User: The target is the curli assembly protein CsgC from Bacteroidia, possibly just one domain of it: MISKLIIFSSLYFCFNVLNIEKQLPVKVWIDIEGELPNLSLKAMLLNNGDKDLSLSYVLKITKKGRLGESNSLQKGAFIAAQNKITSLSESRMNLRKGDKLIARLLVYHDKIIVAQDSVVFHGDNY

The starting binder is this nanobody: QVQLQESGGGLVQPGGSLRLSCAASGTITDTNYLGWYRQAPGKERELVASIVGGDFTEYAESVEGRFTISRDNVKNTLYLQMNSLKPEDTAMYYCRDGRSNSWGQGTQVTVSS

The two are predicted to dock like this:
């Protein structure tokens, strides 16, 4: 009896921890602008809710090219105004044919991921 | 990856209406930032309207109240309803998907008596 209750409670706790996606009206995306070799990546968020939110983000960008790879990491805290789009960052970069760009955006509320996006962009397919 | 094709442009009198369509050949979701842009002769390309999150829309001040952006998820198509057209709306109109940085070829709108 007790061991089944403990296992059930531990499983319920682990399940709830693993299901950390918040039910917030927040959507994020990575937008790509420009023409080769000069691209701009914009990390964007929509708060389609009725309250301002205090959030944070992490944007990781990896560029893989002929001469190796480069990485950049941006992060910060911000206020997402209700019923508005917020620009989180803009990263300008050089991308040449043959290069590959990988970007991942994570957004947190109280250290819990509430939205994410990732994009892979190939210089050959631009 | 996403290919876009505009249609529905043409010649119309001032005060008239047109509906532009943009057919997408790839998968688009509610996190795709979709937009209509226009470029008049001798001017830079400008954003006219955008839609994201399924139904969150924004408009250039010059078209607010006259133009409506929308999308049909079944047809995978983006629309621009243009009412009360003015000569100043004359331009080549383009649709764009921001996720792939893809542009359509454009459709001409000419507002003239």
């Amino acid at each position: 009896m007790i061991s089944k209750l403990i296992i059930f409670s531990s499983l319920y706790f682990c399940f709830n921890v693993l299901n950390i996606e918040k039910q917030l009206p927040v959507k994020v995306w990575i937008d790509i602008e420009g023409e080769l070799p000069n691209l701009s990546l914009k990390a964007m968020l929509l708060n389609n809710g009725d309250k301002d939110l205090s959030l944070s983000y992490v944007l990781k960008i990896t560029k893989k090219g002929r001469l190796g790879e480069s990485n950049s990491l941006q992060k910060g805290a911000f206020i997402a105004a209700q019923n508005k789009i917020t620009s989180l960052s803009e990263s300008r970069m050089n991308l040449r044919k043959g290069d590959k760009l990988i970007a991942r955006l994570l957004v947190y509320h109280d250290k819990i991921i509430v939205a994410q996006d990732s994009v892979v962009f190939h210089g050959d397919n631009y | 990856q996403v290919q876009l094709q505009e249609s529905g442009g043409g010649l119309v009198q001032p005060g008239g209406s047109l509906r532009l369509s943009c057919a997408a050949s790839g998968t688009i979701t509610d996190t795709n930032y979709l937009g209509w842009y226009r470029q008049a002769p001798g001017k830079e390309r400008e954003l006219v309207a955008s839609i994201v999150g399924g139904d969150f829309t924004e408009y250039a001040e010059s078209v607010e109240g006259r133009f409506t952006i929308s999308r049909d998820n079944v047809k995978n198509t983006l629309y621009l309803q243009m009412n009360s057209l003015k000569p100043e709306d004359t331009a080549m109109y383009y649709c764009r998907d921001g996720r792939s940085n893809s542009w359509g070829q454009g459709t001409q709108v000419t507002v003239s008596s």

How does it sit?

Expert: All structures and outcomes here are computed predictions, untested by experiment. Numbering is sequential along each chain, not an antibody scheme.

In CDR1, D30 forms a salt bridge with target K27, and Y33 rests on target W29. In CDR2, V52 also meets W29, while F56 covers target L46, N83 and I85. In CDR3, R96 and R99 pair with target D31 and D117 respectively, and G98 hydrogen bonds backbone to backbone with target I32.

User: Binder N101 lies against target I32, E33 and Y126, hydrogen bonding to Y126 and the G34 backbone. Does binding rise after N to M at position 101?

Expert: No, predicted binding stays about flat. Methionine gives up the hydrogen bonds and settles against target I32, L39 and F121, so hydrophobic contact may offset the polar loss. The starting design remains the incumbent, the best so far.

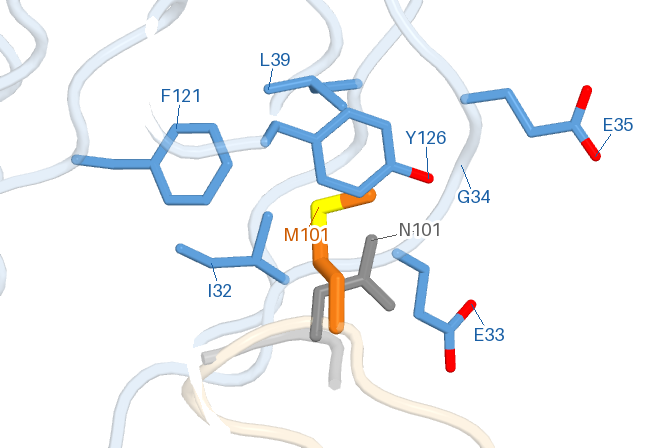
N to M at position 101 near target I32, G34, L39, F121 and Y126, with the old side chain gray, the new one orange and target residues blue. Dashes in these pictures mark polar contacts in a single prediction; the text counts only contacts that most of the models share.

User: Next come T to N at position 31, Y to T at position 33 and V to I at position 52. The threonine grazes target K27, V28 and W29; the other two lean on W29. Does this improve or spoil binding?

Expert: It is predicted to spoil it badly, leaving no reliable pose. Disturbed packing around target W29 is plausible, but no single swap can be blamed.

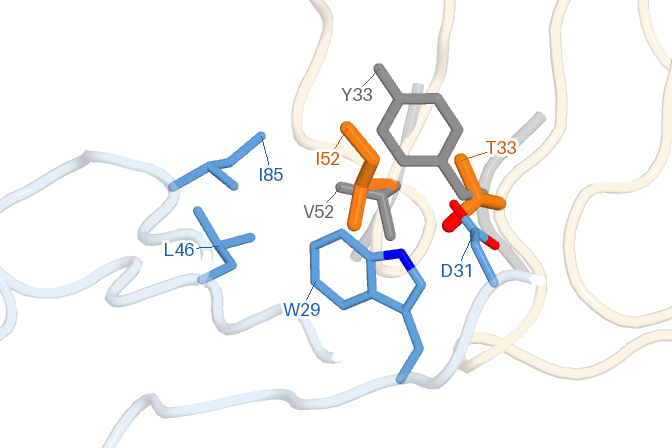
V to I at position 52 and Y to T at position 33, near target W29, D31, L46 and I85.

User: How do T to I at position 31, V to I at position 52 and G to P at position 98 look? The originals respectively brush target K27 to W29, touch W29 and bond to the I32 backbone.

Expert: Poor; modelled binding deteriorates sharply, without a dependable pose. Proline lacks a backbone NH and restricts the loop, which could disrupt pairing with target I32, though the isoleucines may contribute.

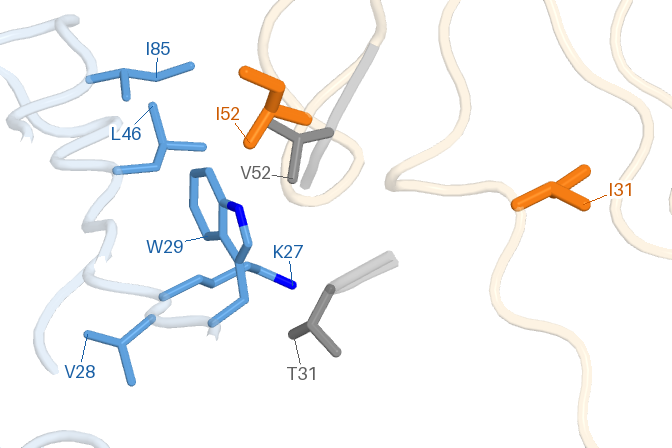
V to I at position 52 and T to I at position 31, overlaid on the earlier pose near target K27, V28, W29 and L46.

User: Binder G53 hardly reaches target K27 and L46. Does G to Y at position 53 make a weaker binder?

Expert: No, a stronger one in the prediction. Tyrosine lies against target K27, V28 and W29 and hydrogen bonds to the V28 backbone. Filling that space apparently outweighs losing the salt bridge between binder D30 and target K27. This mutant becomes the incumbent.

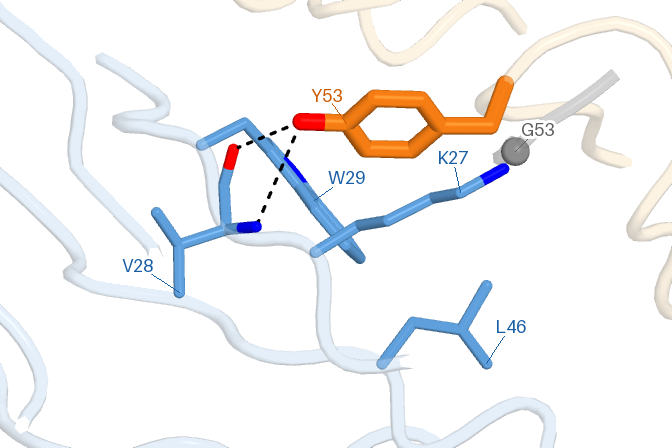
G to Y at position 53, beside target K27, V28, W29 and L46.

User: Take Y to R at position 33, E to N at position 58 and G to A at position 98. The originals respectively rest on target W29, skim I85 and bond to the I32 backbone. How does this mutant compare?

Expert: It is predicted to bind better than the incumbent. Binder R33 keeps the W29 contact and adds a salt bridge to target D31; arginine suits an aromatic ring beside an acid. Binder A98 retains its backbone bond and touches D31, while N58 makes no lasting contact. Their contributions are not separated here, and all three carry forward in the new incumbent.

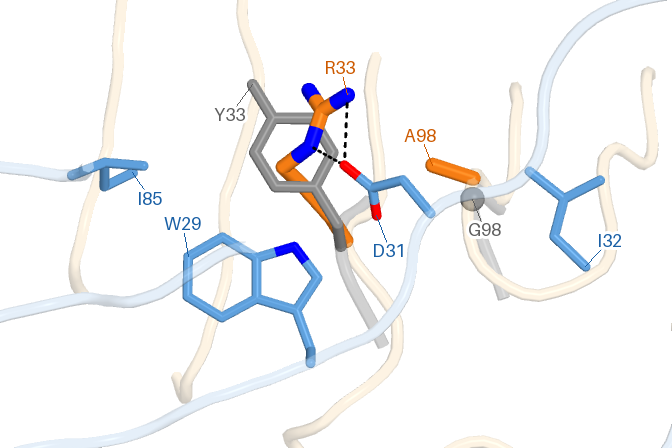
G to A at position 98 and Y to R at position 33, near target W29, D31 and I32.

User: Binder A98 now touches target D31 and pairs with I32. What does A to I at position 98 do to recognition?

Expert: Predicted recognition suffers greatly. The pose shifts and isoleucine only grazes target I32. Binder R96 and R99 lose their bonds to the target backbone, although T31 gains one to target D117. A branched side chain probably cannot fit where the backbones approach so closely.

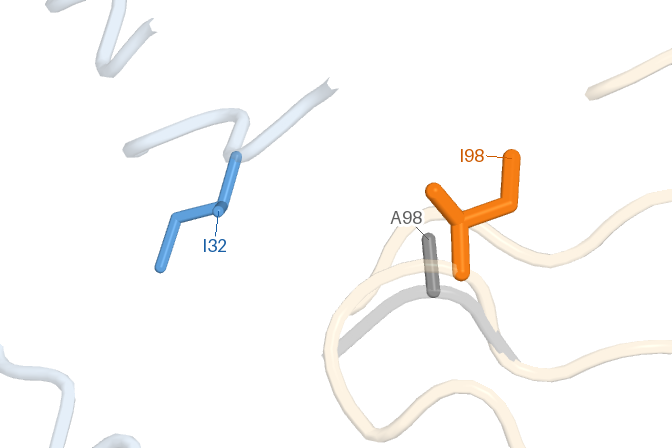
A to I at position 98 beside target I32, with the old binder overlaid on the new pose.

User: Consider Y to L at position 53, A to V at position 98 and N to I at position 101. The originals hydrogen bond to the target backbone at V28, I32 and G34, respectively. Does binding rise?

Expert: No, it is predicted to fall steeply, and no credible pose emerges. Two side chains lose their hydrogen bonding groups and valine may crowd position 98; any of these could matter.

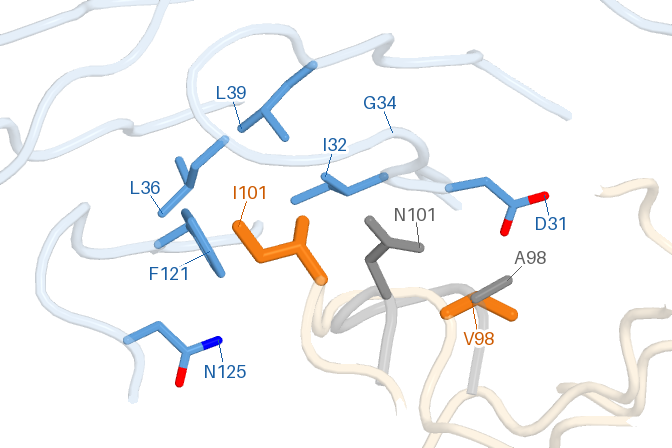
N to I at position 101 and A to V at position 98, near target D31, I32, G34 and L39.

User: Now T to A at position 31, R to K at position 99 and S to Q at position 100. Binder T31 skims target V28, W29 and D117; R99 engages D117, S118 and V119; the S100 backbone bonds to Y126. Does this help or hurt?

Expert: It is expected to hurt considerably. None of the new residues holds a steady contact, and binder A98 loses target D31 and I32. Lysine may be unable to reproduce arginine's multiple hydrogen bonds, but that swap is not isolated.

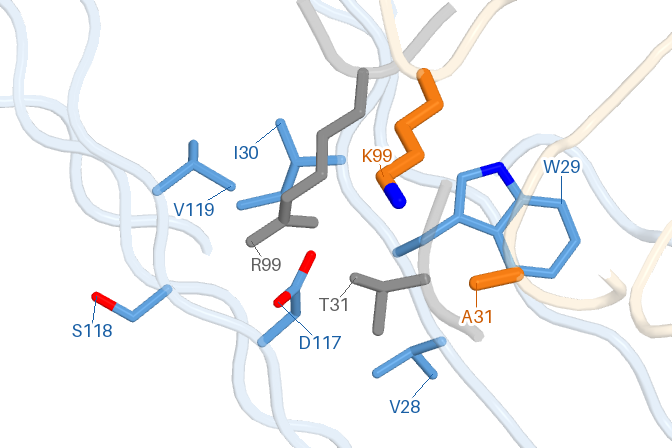
R to K at position 99 and T to A at position 31, near target V28, W29, D117, S118 and V119.

User: In the incumbent, N101 contacts target I32 and E33 and bonds to the G34 backbone. How does N to S at position 101 look?

Expert: Poor; predicted binding declines. Serine keeps target I32 and the G34 bond but loses E33. Since methionine was tolerated earlier without that bond, the amount of surface covered may matter more than polarity.

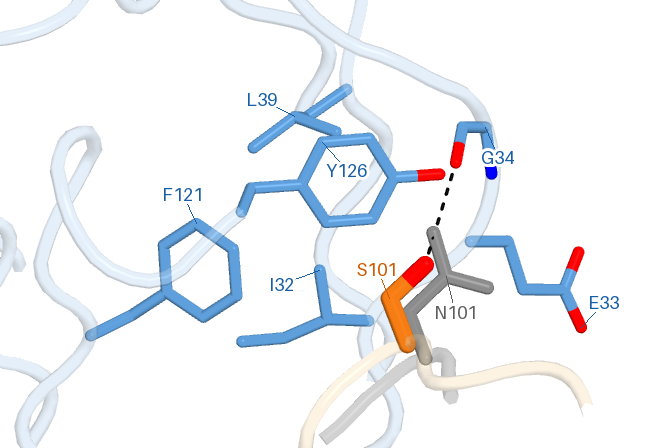
N to S at position 101, near target I32, E33 and G34.

User: Binder T31 has only glancing contact with target V28, W29 and D117. Does T to L at position 31 weaken binding?

Expert: Yes, the computed binding is much weaker. Leucine finds no stable contact, while binder R99 loses target V119 and N101 loses target E33. Threonine's slight contacts do not explain so large a drop; it may help shape CDR1.

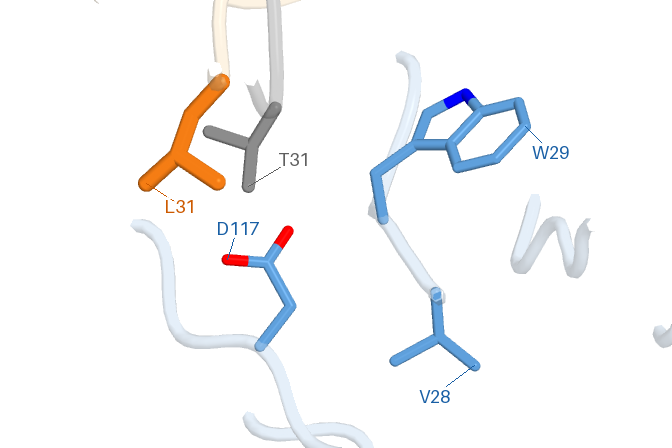
T to L at position 31, near target V28, W29 and D117.

User: Try R to L at position 33, F to M at position 56 and S to T at position 100. The arginine holds target W29 and D31, the phenylalanine covers L46, N83 and I85, and the serine's backbone bonds to Y126. How does that compare?

Expert: It is predicted to bind far worse than the incumbent, with no trustworthy pose. Losing both a salt bridge and a flat aromatic surface could explain it, though the swaps cannot be judged separately.

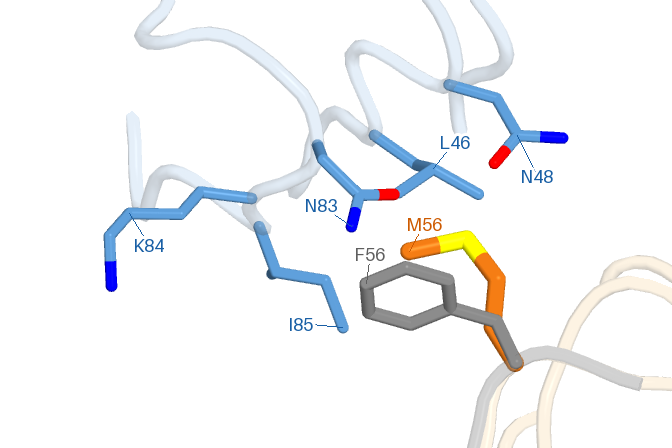
F to M at position 56, overlaid on the earlier pose near target L46, N83 and I85.

User: Binder Y53 spans target K27, V28 and W29, bonding to the V28 backbone. How does Y to L at position 53 alone affect recognition?

Expert: Modelled recognition suffers heavily. Leucine touches target W29 and L46 but makes no hydrogen bond. New contacts appear, including salt bridges from binder D30 and R45 to target K27 and E35, yet binder A98 loses target D31 and I32. Leucine seems to seat the nanobody differently, at CDR3's expense.

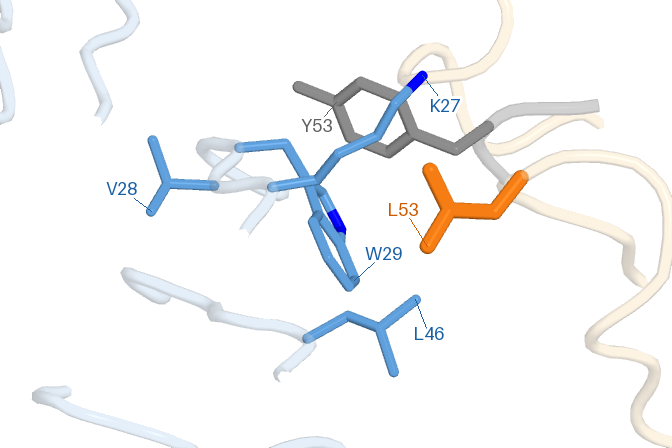
Y to L at position 53, beside target K27, V28, W29 and L46.

User: Binder R33 lies on target W29 and pairs with target D31. Does binding rise on reverting R to Y at position 33?

Expert: No, predicted binding falls sharply, with no convincing pose. This supports a role for the salt bridge. However, tyrosine was compatible with earlier designs, so its effect apparently depends on the accompanying swaps at binder positions 58 and 98.

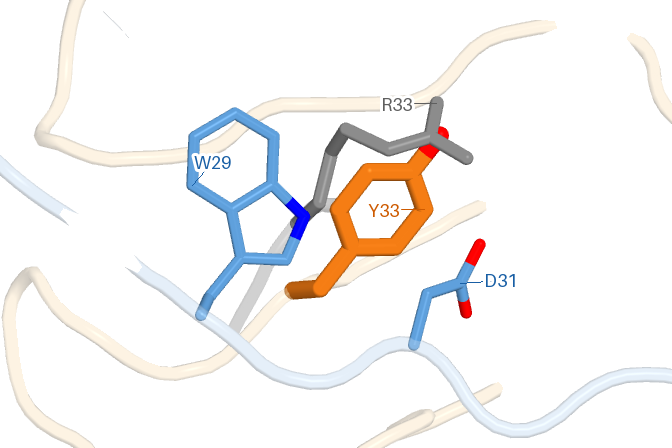
R to Y at position 33, beside target W29 and D31.

User: Does Y to F at position 53 improve or spoil binding? The tyrosine touches target K27 and W29 and bonds to the V28 backbone.

Expert: It is predicted to spoil it, though less than leucine does. Phenylalanine keeps target K27 and W29 but loses V28. This suggests that the ring supplies useful packing and the hydroxyl adds an anchor.

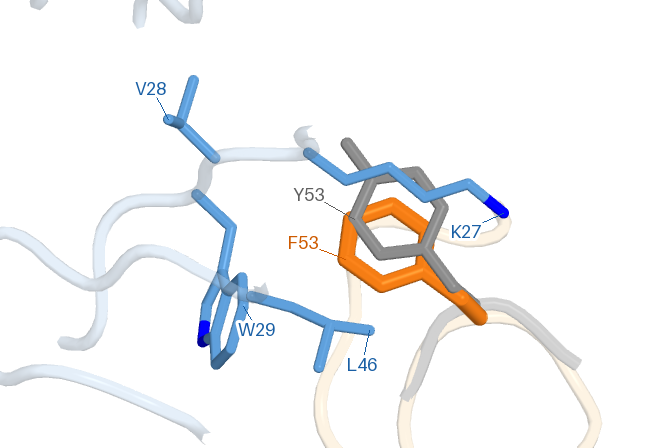
Y to F at position 53, beside target K27, V28 and W29.

User: How do R to Y at position 33, Y to N at position 53 and R to F at position 96 look? The originals respectively hold target W29 and D31, K27 through W29, and the I32 backbone.

Expert: Very poor; predicted binding collapses and the pose is unresolved. The position 33 swap does comparable damage alone, so this reveals little about the other two.

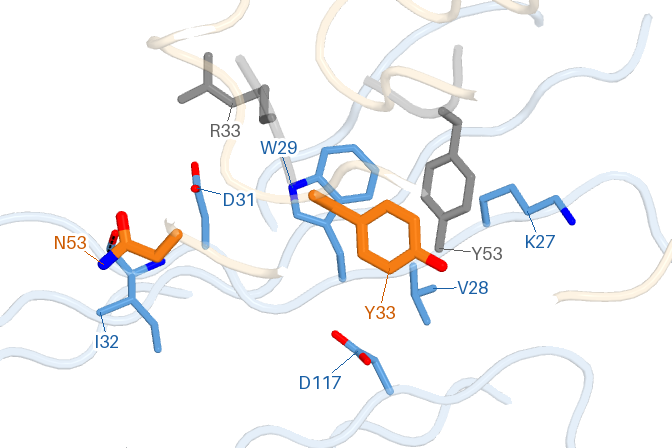
R to Y at position 33 and Y to N at position 53, near target K27, V28, W29 and D31.

User: Take F to H at position 56, R to Y at position 96 and R to Y at position 99. Binder F56 covers target L46, N83 and I85; R96 bonds to the I32 backbone; R99 engages D117, S118 and V119. Is this mutant weaker?

Expert: Yes, far weaker by prediction, with no secure pose. Two positive charges disappear from an acidic region, and a more polar ring faces a largely hydrophobic patch. Either could contribute.

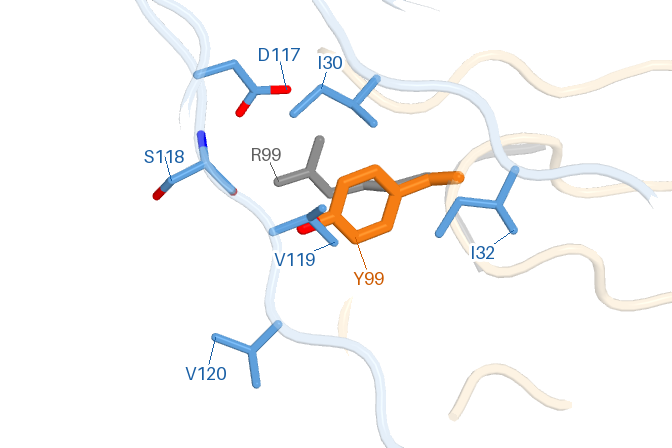
R to Y at position 99, overlaid on the earlier pose near target D117, S118 and V119.

User: Which design is best overall?

Expert: The incumbent carrying R33, Y53, N58 and A98. It is predicted to bind far better than the start, with moderate confidence in its interface.

Its sequence is: QVQLQESGGGLVQPGGSLRLSCAASGTITDTNRLGWYRQAPGKERELVASIVYGDFTNYAESVEGRFTISRDNVKNTLYLQMNSLKPEDTAMYYCRDARSNSWGQGTQVTVSS

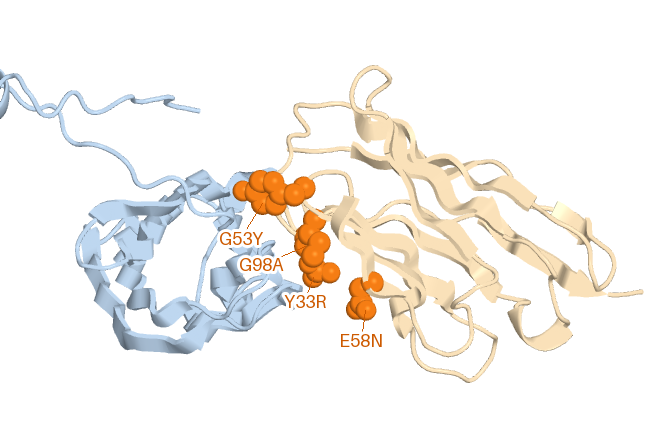
The final complex, with the target pale blue, the binder pale orange and side chains differing from the start as orange spheres.

User: What does this target want from a binder?

Expert: The predictions favor gripping the target strand from K27 to I32. That means tyrosine at binder position 53, for ring packing and a backbone hydrogen bond, and arginine at position 33, spanning target W29 and D31. Binder position 98 should stay small so its backbone can pair with target I32.

They also favor keeping binder T31 and enough side chain at position 101 to cover the surface around target I32. Binder V52 and F56 supply hydrophobic packing, R96 bonds to the target backbone, and R99 pairs with target D117, though these four are only changed in combinations.

On this scaffold, the predictions argue against bulk at position 98, leucine at 31 or 53, serine at 101, and giving up the arginine at 33.